User: One residue stands out at this site: a phenylalanine on a strand of the target, with two helices of the binder reaching for its ring. The target is a NUDIX hydrolase from Bacillaceae, perhaps one domain of it, and the binder is an 80-residue minibinder.
The target's sequence: MRSRGSAVLIKNQSVALVKRVYSNHTYYVFPGGGVEKGETLEEATIREALEELNVDIRIERLLITIFYHGTQYFFLASILEGDIAIGKGNEYRDKERKRGTYEPMWIPLNQLPSIDVRPKEVRHYIKQIWRSFI
The starting binder, our first reference: MEEIMEKANEFAQKEAKEVPSEEQLEQLKNEMQQLNEKYESGENPEEVEKQYFKLMIKYYPVFIKIYEAVKKEEEAEKQQ
What surrounds that phenylalanine?

Model: It is the target's F67, and the binder's L28 and K29 (helix 2) and I66 (helix 3) lie against it. Nearby, the target offers greasy I64 and L62, acidic E42, and a helix carrying E121, H124, Y125 and K127. Everything here is computed, not measured: a structure prediction model's view of the interface, not a lab assay, labels each mutation.

User: Round one combines M32L and E40R on helix 2 with F63Y and E73Y on helix 3. Is this set expected to increase the binder's affinity for the target?

Model: In the reference, M32 touches the target's E121 and F63 covers I64 and T65, while E40 and E73 have no steady contact. No; a decrease is expected, and the reference stays. The model no longer places the interface with confidence, so no new contacts can be read. F63Y may contribute, since it brings a polar hydroxyl towards greasy I64, but four mutations came together and none can be singled out.

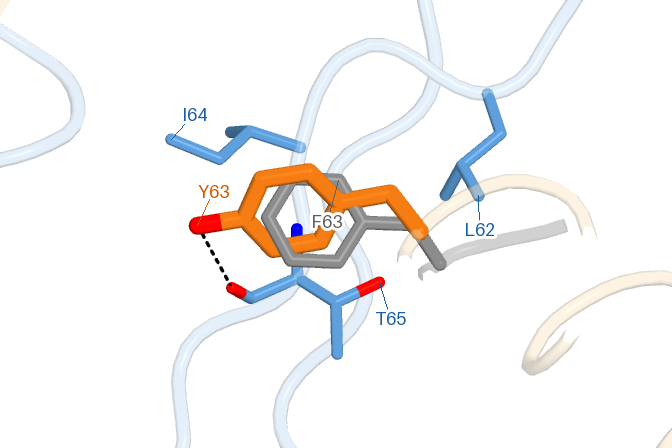
F63Y, with the target's L62, I64 and T65; the old side chain is gray, the new one orange and the target's residues blue. Throughout, dashed lines are the polar contacts of just the one model drawn; some don't hold up in repeat predictions, and the text doesn't count them.

User: Next come M5L on helix 1, L25I on helix 2, and F53T and I66Q on helix 3. If we swap them in, does the binder hold onto the target any differently?

Model: M5 sits against the target's Y125 and I129, F53 against Y125, Q128 and I129, and I66 against F67 and Y73. L25 has no steady contact. Yes, it is predicted to hold on better, and this variant becomes the reference. L5 now meets R61 and L63, I25 reaches F67, T53 hydrogen-bonds to Q128, and Q66 keeps both of its aromatic neighbors. Pairing polar T53 with polar Q128 may help, though the gain belongs to the set.

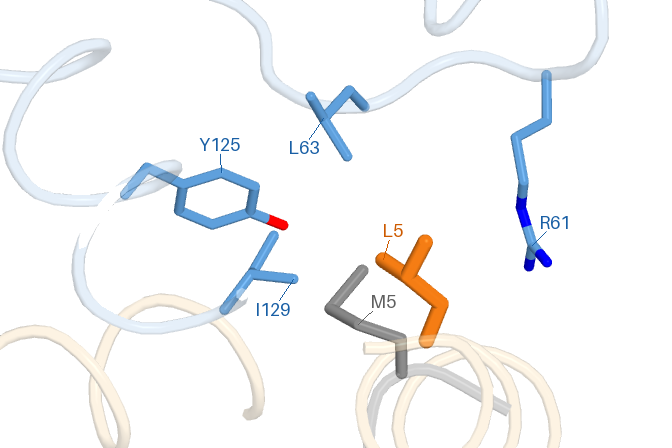
M5L, with the target's R61, L63, Y125 and I129.

User: True or false: E2L, near the start of helix 1, would boost the binder's affinity for the target.

Model: E2 makes no steady contact with the target. True; predicted affinity goes up, and L2 joins the reference. The new side chain only grazes R61 and I129. As the sole mutation it owns the result, and the likely reason is polarity: a greasy leucine suits I129 better than a charged glutamate does.

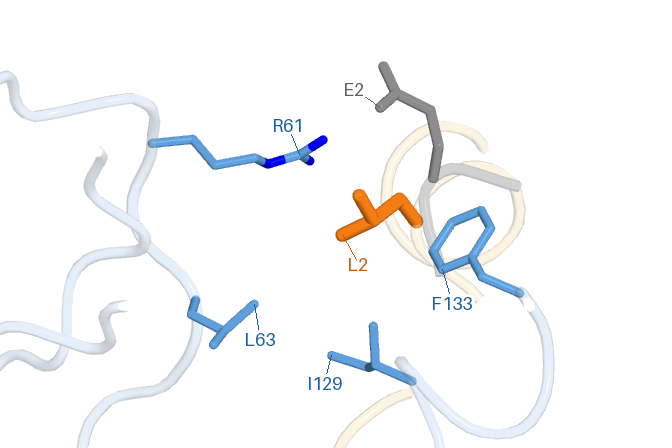
E2L, with the target's R61, L63, I129 and F133.

User: Now L5K on helix 1, K29N on helix 2 and F63K on helix 3. Is an increase in affinity expected?

Model: L5 lightly touches the target's R61 and Y125, K29 lies along F67, and F63 covers I64, T65 and F67. No; a large decrease is expected, and the reference is unchanged. The complex is not placed confidently enough to read contacts. L5K and F63K both put a charge where a greasy side chain had been, a probable cost here, but the three mutations can't be separated.

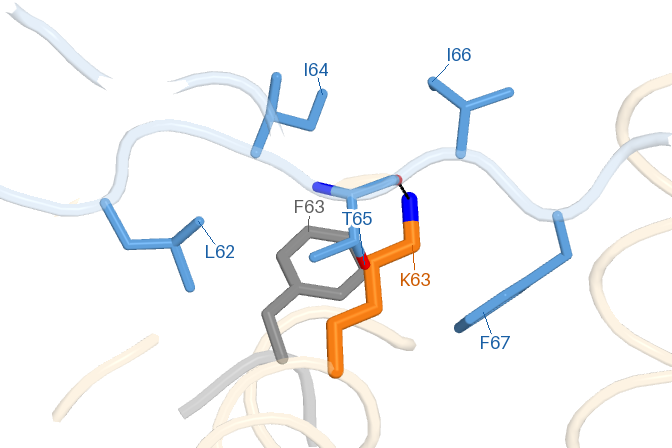
F63K, with the target's L62, I64, T65, I66 and F67.

User: The next round stays on helix 3, with Y52L, F63L and K71N. Does the binder hold on any differently?

Model: Y52 rests on the target's E121 and H124, F63 on I64, T65 and F67, and K71 forms a salt bridge with E42. Yes, it is predicted to lose hold, and badly; the reference stays. Again the model gives no dependable interface to inspect. K71N removes the positive charge that paired with E42, which may be part of the loss, but the blame is shared among all three.

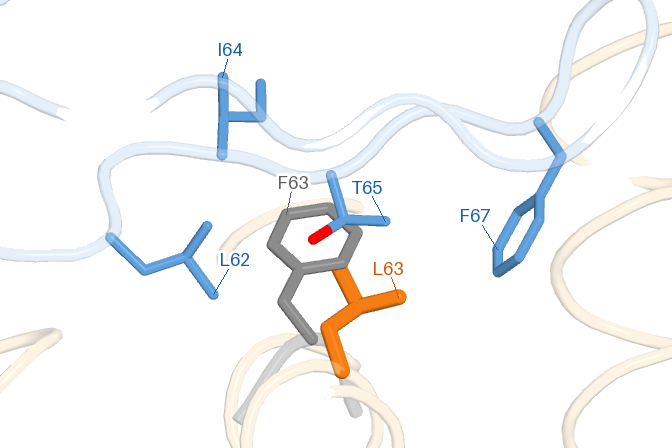
F63L, with the target's L62, I64, T65 and F67.

User: True or false: L5M on helix 1 plus E49D on helix 3 would boost affinity.

Model: L5 has light contact with the target's R61 and Y125, and E49 with H124, K127 and Q128. False; predicted affinity goes down, so both mutations are dropped. Yet M5 settles on R61 and L63, D49 hydrogen-bonds to H124, and the binder's V62 gains F67. Those contacts look no poorer than before, so they don't explain the drop.

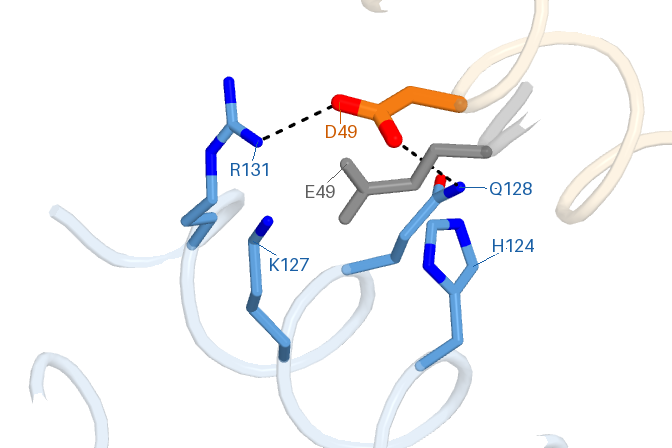
E49D, with the target's H124, K127, Q128 and R131.

User: What about Y39S on helix 2 with Y60N, Y67N and V70L on helix 3? Is affinity expected to increase?

Model: Y39 touches the target's K120 and H124 and hydrogen-bonds to R123. Y60 hydrogen-bonds to the backbone of L62. Y67 spans L41, E42, L62, Y73 and F75, with a hydrogen bond to E42, and V70 meets L41. No; a large decrease is expected, and the reference holds. No trustworthy new contacts emerge. The set strips out three aromatic rings, a likely loss of contact surface, though it can't say which ring matters most.

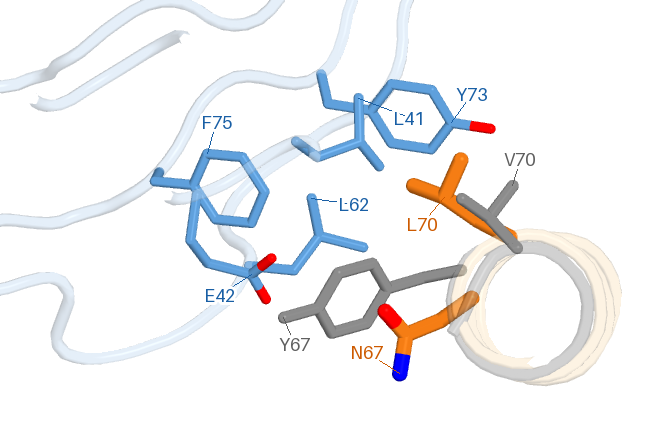
Y67N and V70L, laid onto the earlier design's pose, with the target's L41, E42, L62, Y73 and F75.

User: Next, M56L and E74Q, both on helix 3. If we swap them in, does the hold change?

Model: M56 lies against the target's I64 and Y125. E74 touches T40 and hydrogen-bonds to the backbone of L41, despite sitting near E42, which is also negative. Not really; the prediction is about the same, and the reference is kept. L56 has the same neighbors, and Q74 keeps T40 and L41 while adding a hydrogen bond to the backbone of E39. L2 also gains W130. The likely reason is that both substitutes are close in size to the originals and keep their main contacts.

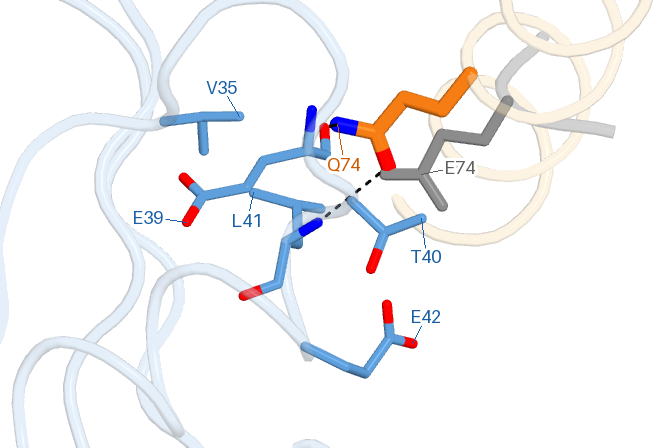
E74Q, with the target's V35, E39, T40, L41 and E42.

User: True or false: E18N and V19P in a loop, with M56I on helix 3, would boost the binder's affinity.

Model: The two loop residues have no steady contact with the target, while M56 sits on I64 and Y125. True; predicted affinity goes up, and all three mutations enter the reference. I56 keeps both neighbors and the loop still touches nothing. Elsewhere, V62 reaches F67 and the backbone of F63 hydrogen-bonds to T65, while T53 lets go of Q128. The contacts don't show which mutation brings the gain.

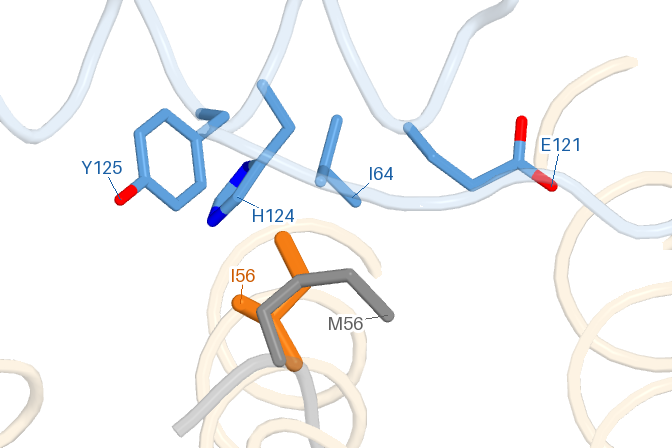
M56I, with the target's I64, E121, H124 and Y125.

User: Now L28V on helix 2 and I64M on helix 3. Is this pair expected to increase affinity?

Model: L28 lies on the target's F67, and the binder's I64 just reaches the target's L62. Yes, an increase is expected, and the pair is carried forward. V28 stays on F67, and M64 makes fuller contact with L62. Methionine's longer side chain probably helps it reach that leucine, though the pair was never split.

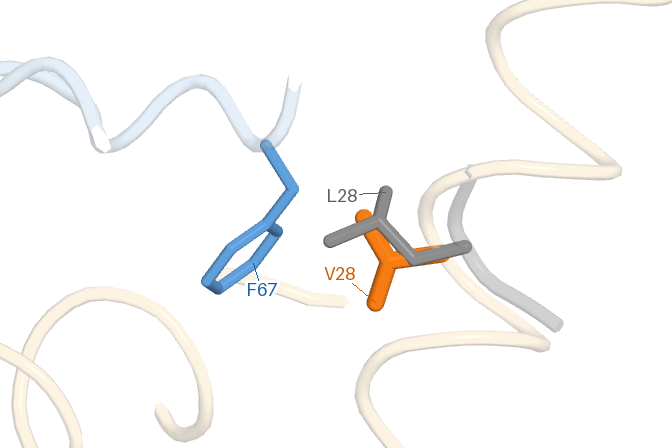
L28V, with the target's F67.

User: E49D returns, this time alone. Does the binder hold on any differently?

Model: In this reference, E49 touches the target's H124 and forms a salt bridge with K127. Not really; the prediction is about the same, and E49 stays. D49 keeps both contacts, and its backbone adds a hydrogen bond to H124. Q66 also gains T71. The shorter side chain carries the same negative charge, which probably explains why little changes.

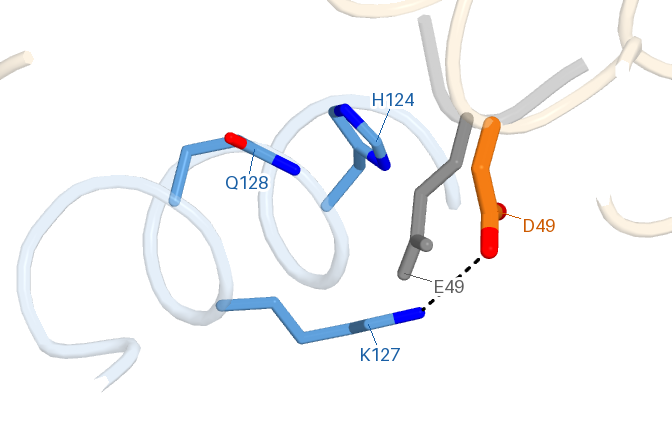
E49D, with the target's H124, K127 and Q128.

User: True or false: Y52M alone, on helix 3, would boost affinity.

Model: Y52 rests on the target's E121 and H124. False; predicted affinity goes down, and Y52 stays in the reference. M52 keeps H124 but loses E121. With nothing else changed, the drop belongs to this mutation, and the likely reason is the loss of the broad aromatic ring that touched both residues.

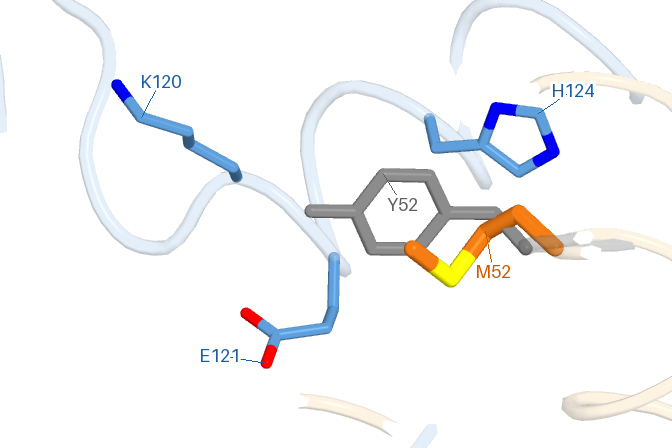
Y52M, with the target's K120, E121 and H124.

User: Next, K29L on helix 2 and V62K on helix 3. Is an increase expected?

Model: Both K29 and V62 lie against the target's F67. No; a large decrease is expected, and the reference stands. L29 keeps F67, but K62 has no steady contact. V28 also loses F67, M1 loses I129, and the backbone hydrogen bond from F63 to T65 disappears. T53 gains a hydrogen bond to Q128 and Y60 touches L63, without rescuing the result. A charged lysine in place of greasy V62 is the likelier problem, but the two weren't tested apart.

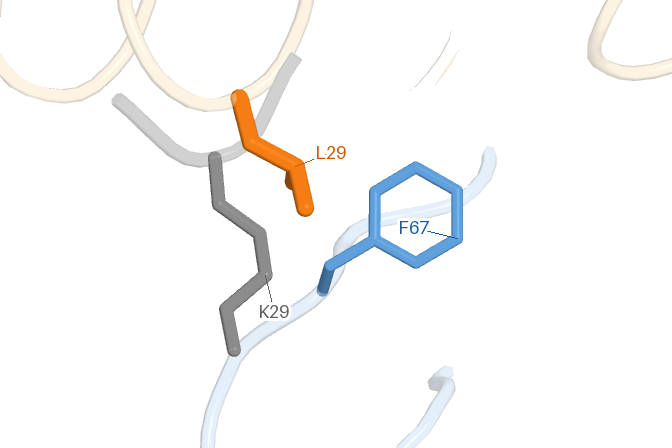
K29L, with the target's F67.

User: If we swap in Y60M alone, on helix 3, does the hold change?

Model: Y60 has only light contact with the target's L62, L63 and Y125. Yes, it is predicted to hold on better, and M60 enters the reference. M60 now rests on Y125. N9 gains a hydrogen bond to the backbone of L62, and E49 gains one to Q128, while M1 loses I129. This mutation earns the gain by itself, probably because a greasy, flexible side chain suits the face of Y125.

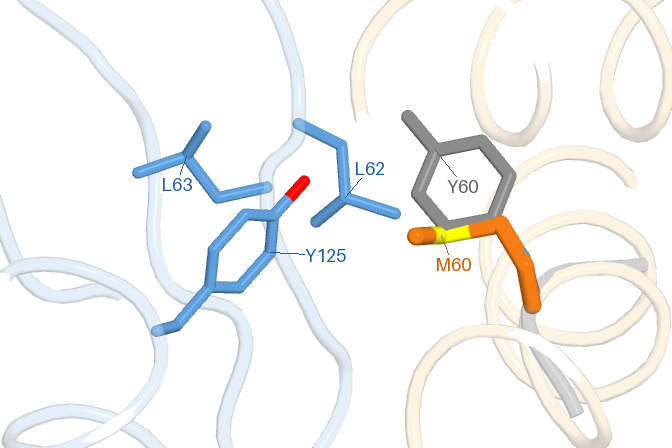
Y60M, with the target's L62, L63 and Y125.

User: True or false: L35V, on helix 2, would boost affinity.

Model: The binder's L35 has no steady contact with the target. False; predicted affinity stays level, and L35 remains. The new valine touches nothing on the target either. T53 gains hydrogen bonds to H124, through both side chain and backbone, while Y39 loses H124 and E49 loses its bond to Q128. One greasy residue replaces another away from the interface, so little change is unsurprising.

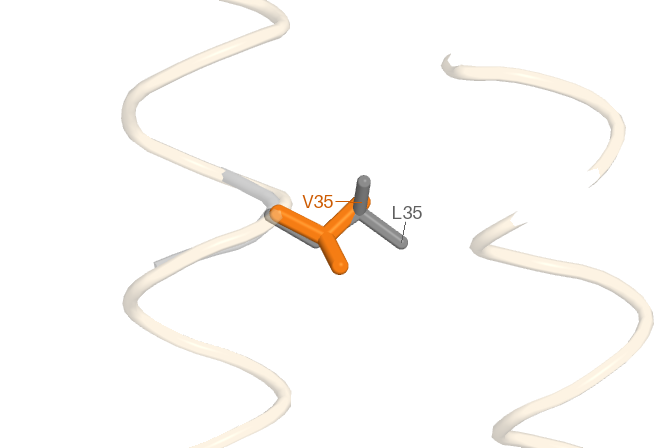
L35V, which has no target residue close enough to be drawn.

User: And I57K alone, on helix 3? Is affinity expected to increase?

Model: I57 has no steady contact with the target. No; no change is expected, and I57 stays. K57 makes no contact either. Elsewhere, M1 reaches F133 and T53 hydrogen-bonds to H124, while Y39 loses H124 and E49 loses its bond to Q128. The added charge probably matters little because it meets nothing on the target.

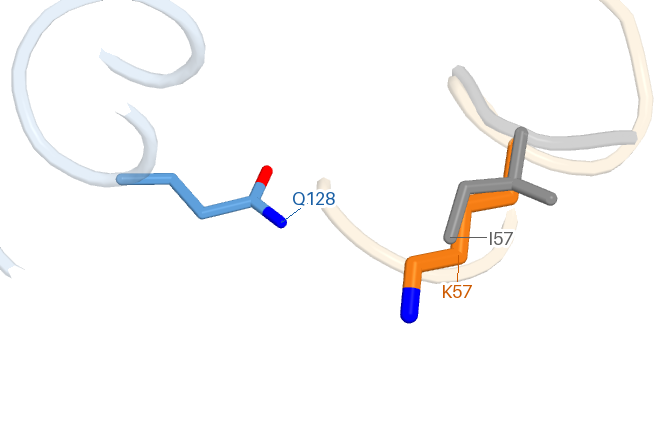
I57K, with the target's Q128.

User: Now L5V and N9V on helix 1, with F63E on helix 3. Does the binder hold on any differently?

Model: L5 sits on the target's Y125, and N9 hydrogen-bonds to the backbone of L62. F63 covers I64 and T65, with its backbone hydrogen-bonded to T65. Yes, it is predicted to lose hold, and heavily; the reference stays. The predicted complex is too uncertain to yield new contacts. F63E would set a negative charge against greasy I64, a plausible cause, but all three mutations share the outcome.

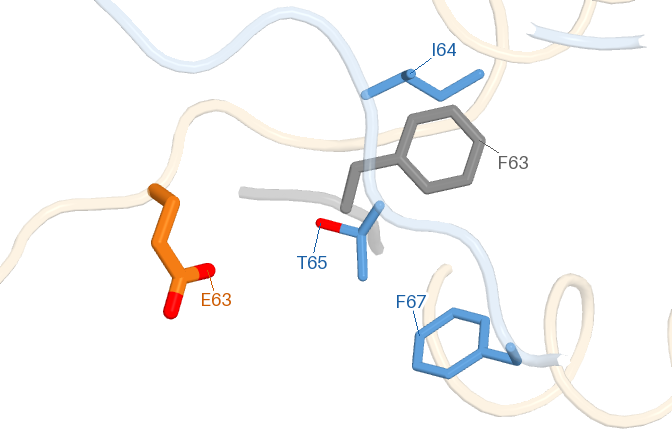
F63E, laid onto the earlier design's pose, with the target's I64, T65 and F67.

User: True or false: I25L and M32L on helix 2, with E74R on helix 3, would boost affinity.

Model: I25 touches the target's F67 and M32 touches E121. E74 meets T40 and hydrogen-bonds to the backbone of L41, near like-charged E42. False; predicted affinity goes down sharply, and none of the three is kept. L25 stays on F67, L32 only brushes E121, and R74 moves to the target's V35. T53 gains a hydrogen bond to Q128 and F63 gains F67, but K71 loses its salt bridge with E42. The bulkier, oppositely charged R74 no longer makes E74's contacts, which may matter most, though the set leaves that open.

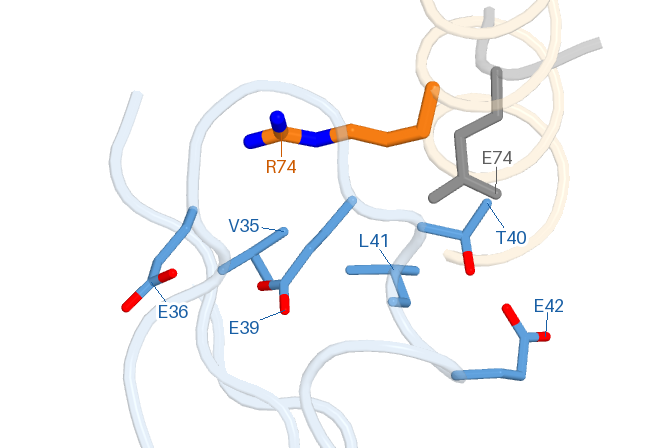
E74R, with the target's V35, E36, E39, T40, L41 and E42.

User: So which design comes out on top?

Model: The Y60M variant, which carries every mutation kept along the way. It is predicted to be far better than the starting design, with a confidently placed interface. Whether it binds in reality is unknown.
Its sequence: MLEILEKANEFAQKEAKNPPSEEQIEQVKNEMQQLNEKYESGENPEEVEKQYTKLIIKYMPVFMKQYEAVKKEEEAEKQQ

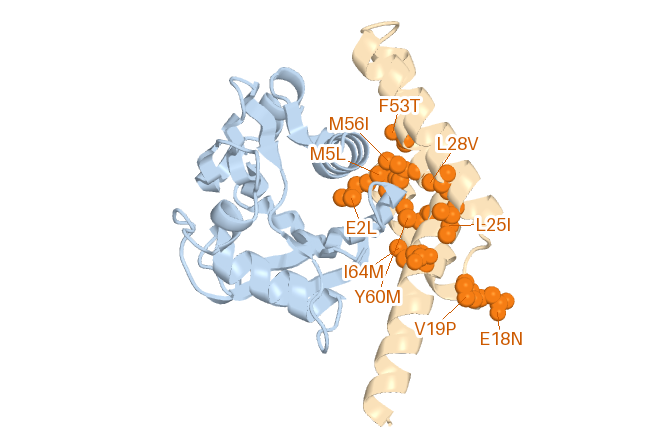
The whole final complex, with the target in pale blue, the binder in pale orange, and the side chains that differ from the start as orange spheres.

User: What does this target want from a binder?

Model: The predictions favor a greasy center with polar and charged partners around it.

Around the target's F67, they favor I25, V28 and V62, with K29 and Q66 alongside. Beside it, F63 covers I64 and T65. Tyrosine, leucine, lysine and glutamate at 63 all came in losing sets, so keeping phenylalanine is the safer choice, though none was tested alone.

Towards the target's Y125, greasy side chains do well: L5, I56 and M60. Only M60 has a gain proved by itself. L2, near I129, also earned its place alone.

On the target's helix, Y52 should stay aromatic, since methionine alone cost predicted affinity. Position 49 wants a negative charge near K127, and glutamate or aspartate will serve.

At the other end, Y67 spans L41 to F75, and K71 pairs with E42. Changes to either appeared only in losing sets, so their importance is likely but not isolated. Position 74 tolerated glutamine in a neutral pair, while arginine came in a losing set.

What to avoid is a charge in the greasy center, above all at 63 or 62, and giving up several aromatic rings at once. Positions 35 and 57 touch nothing on the target, and the single changes tried there made little difference, so they are poor places to look for affinity.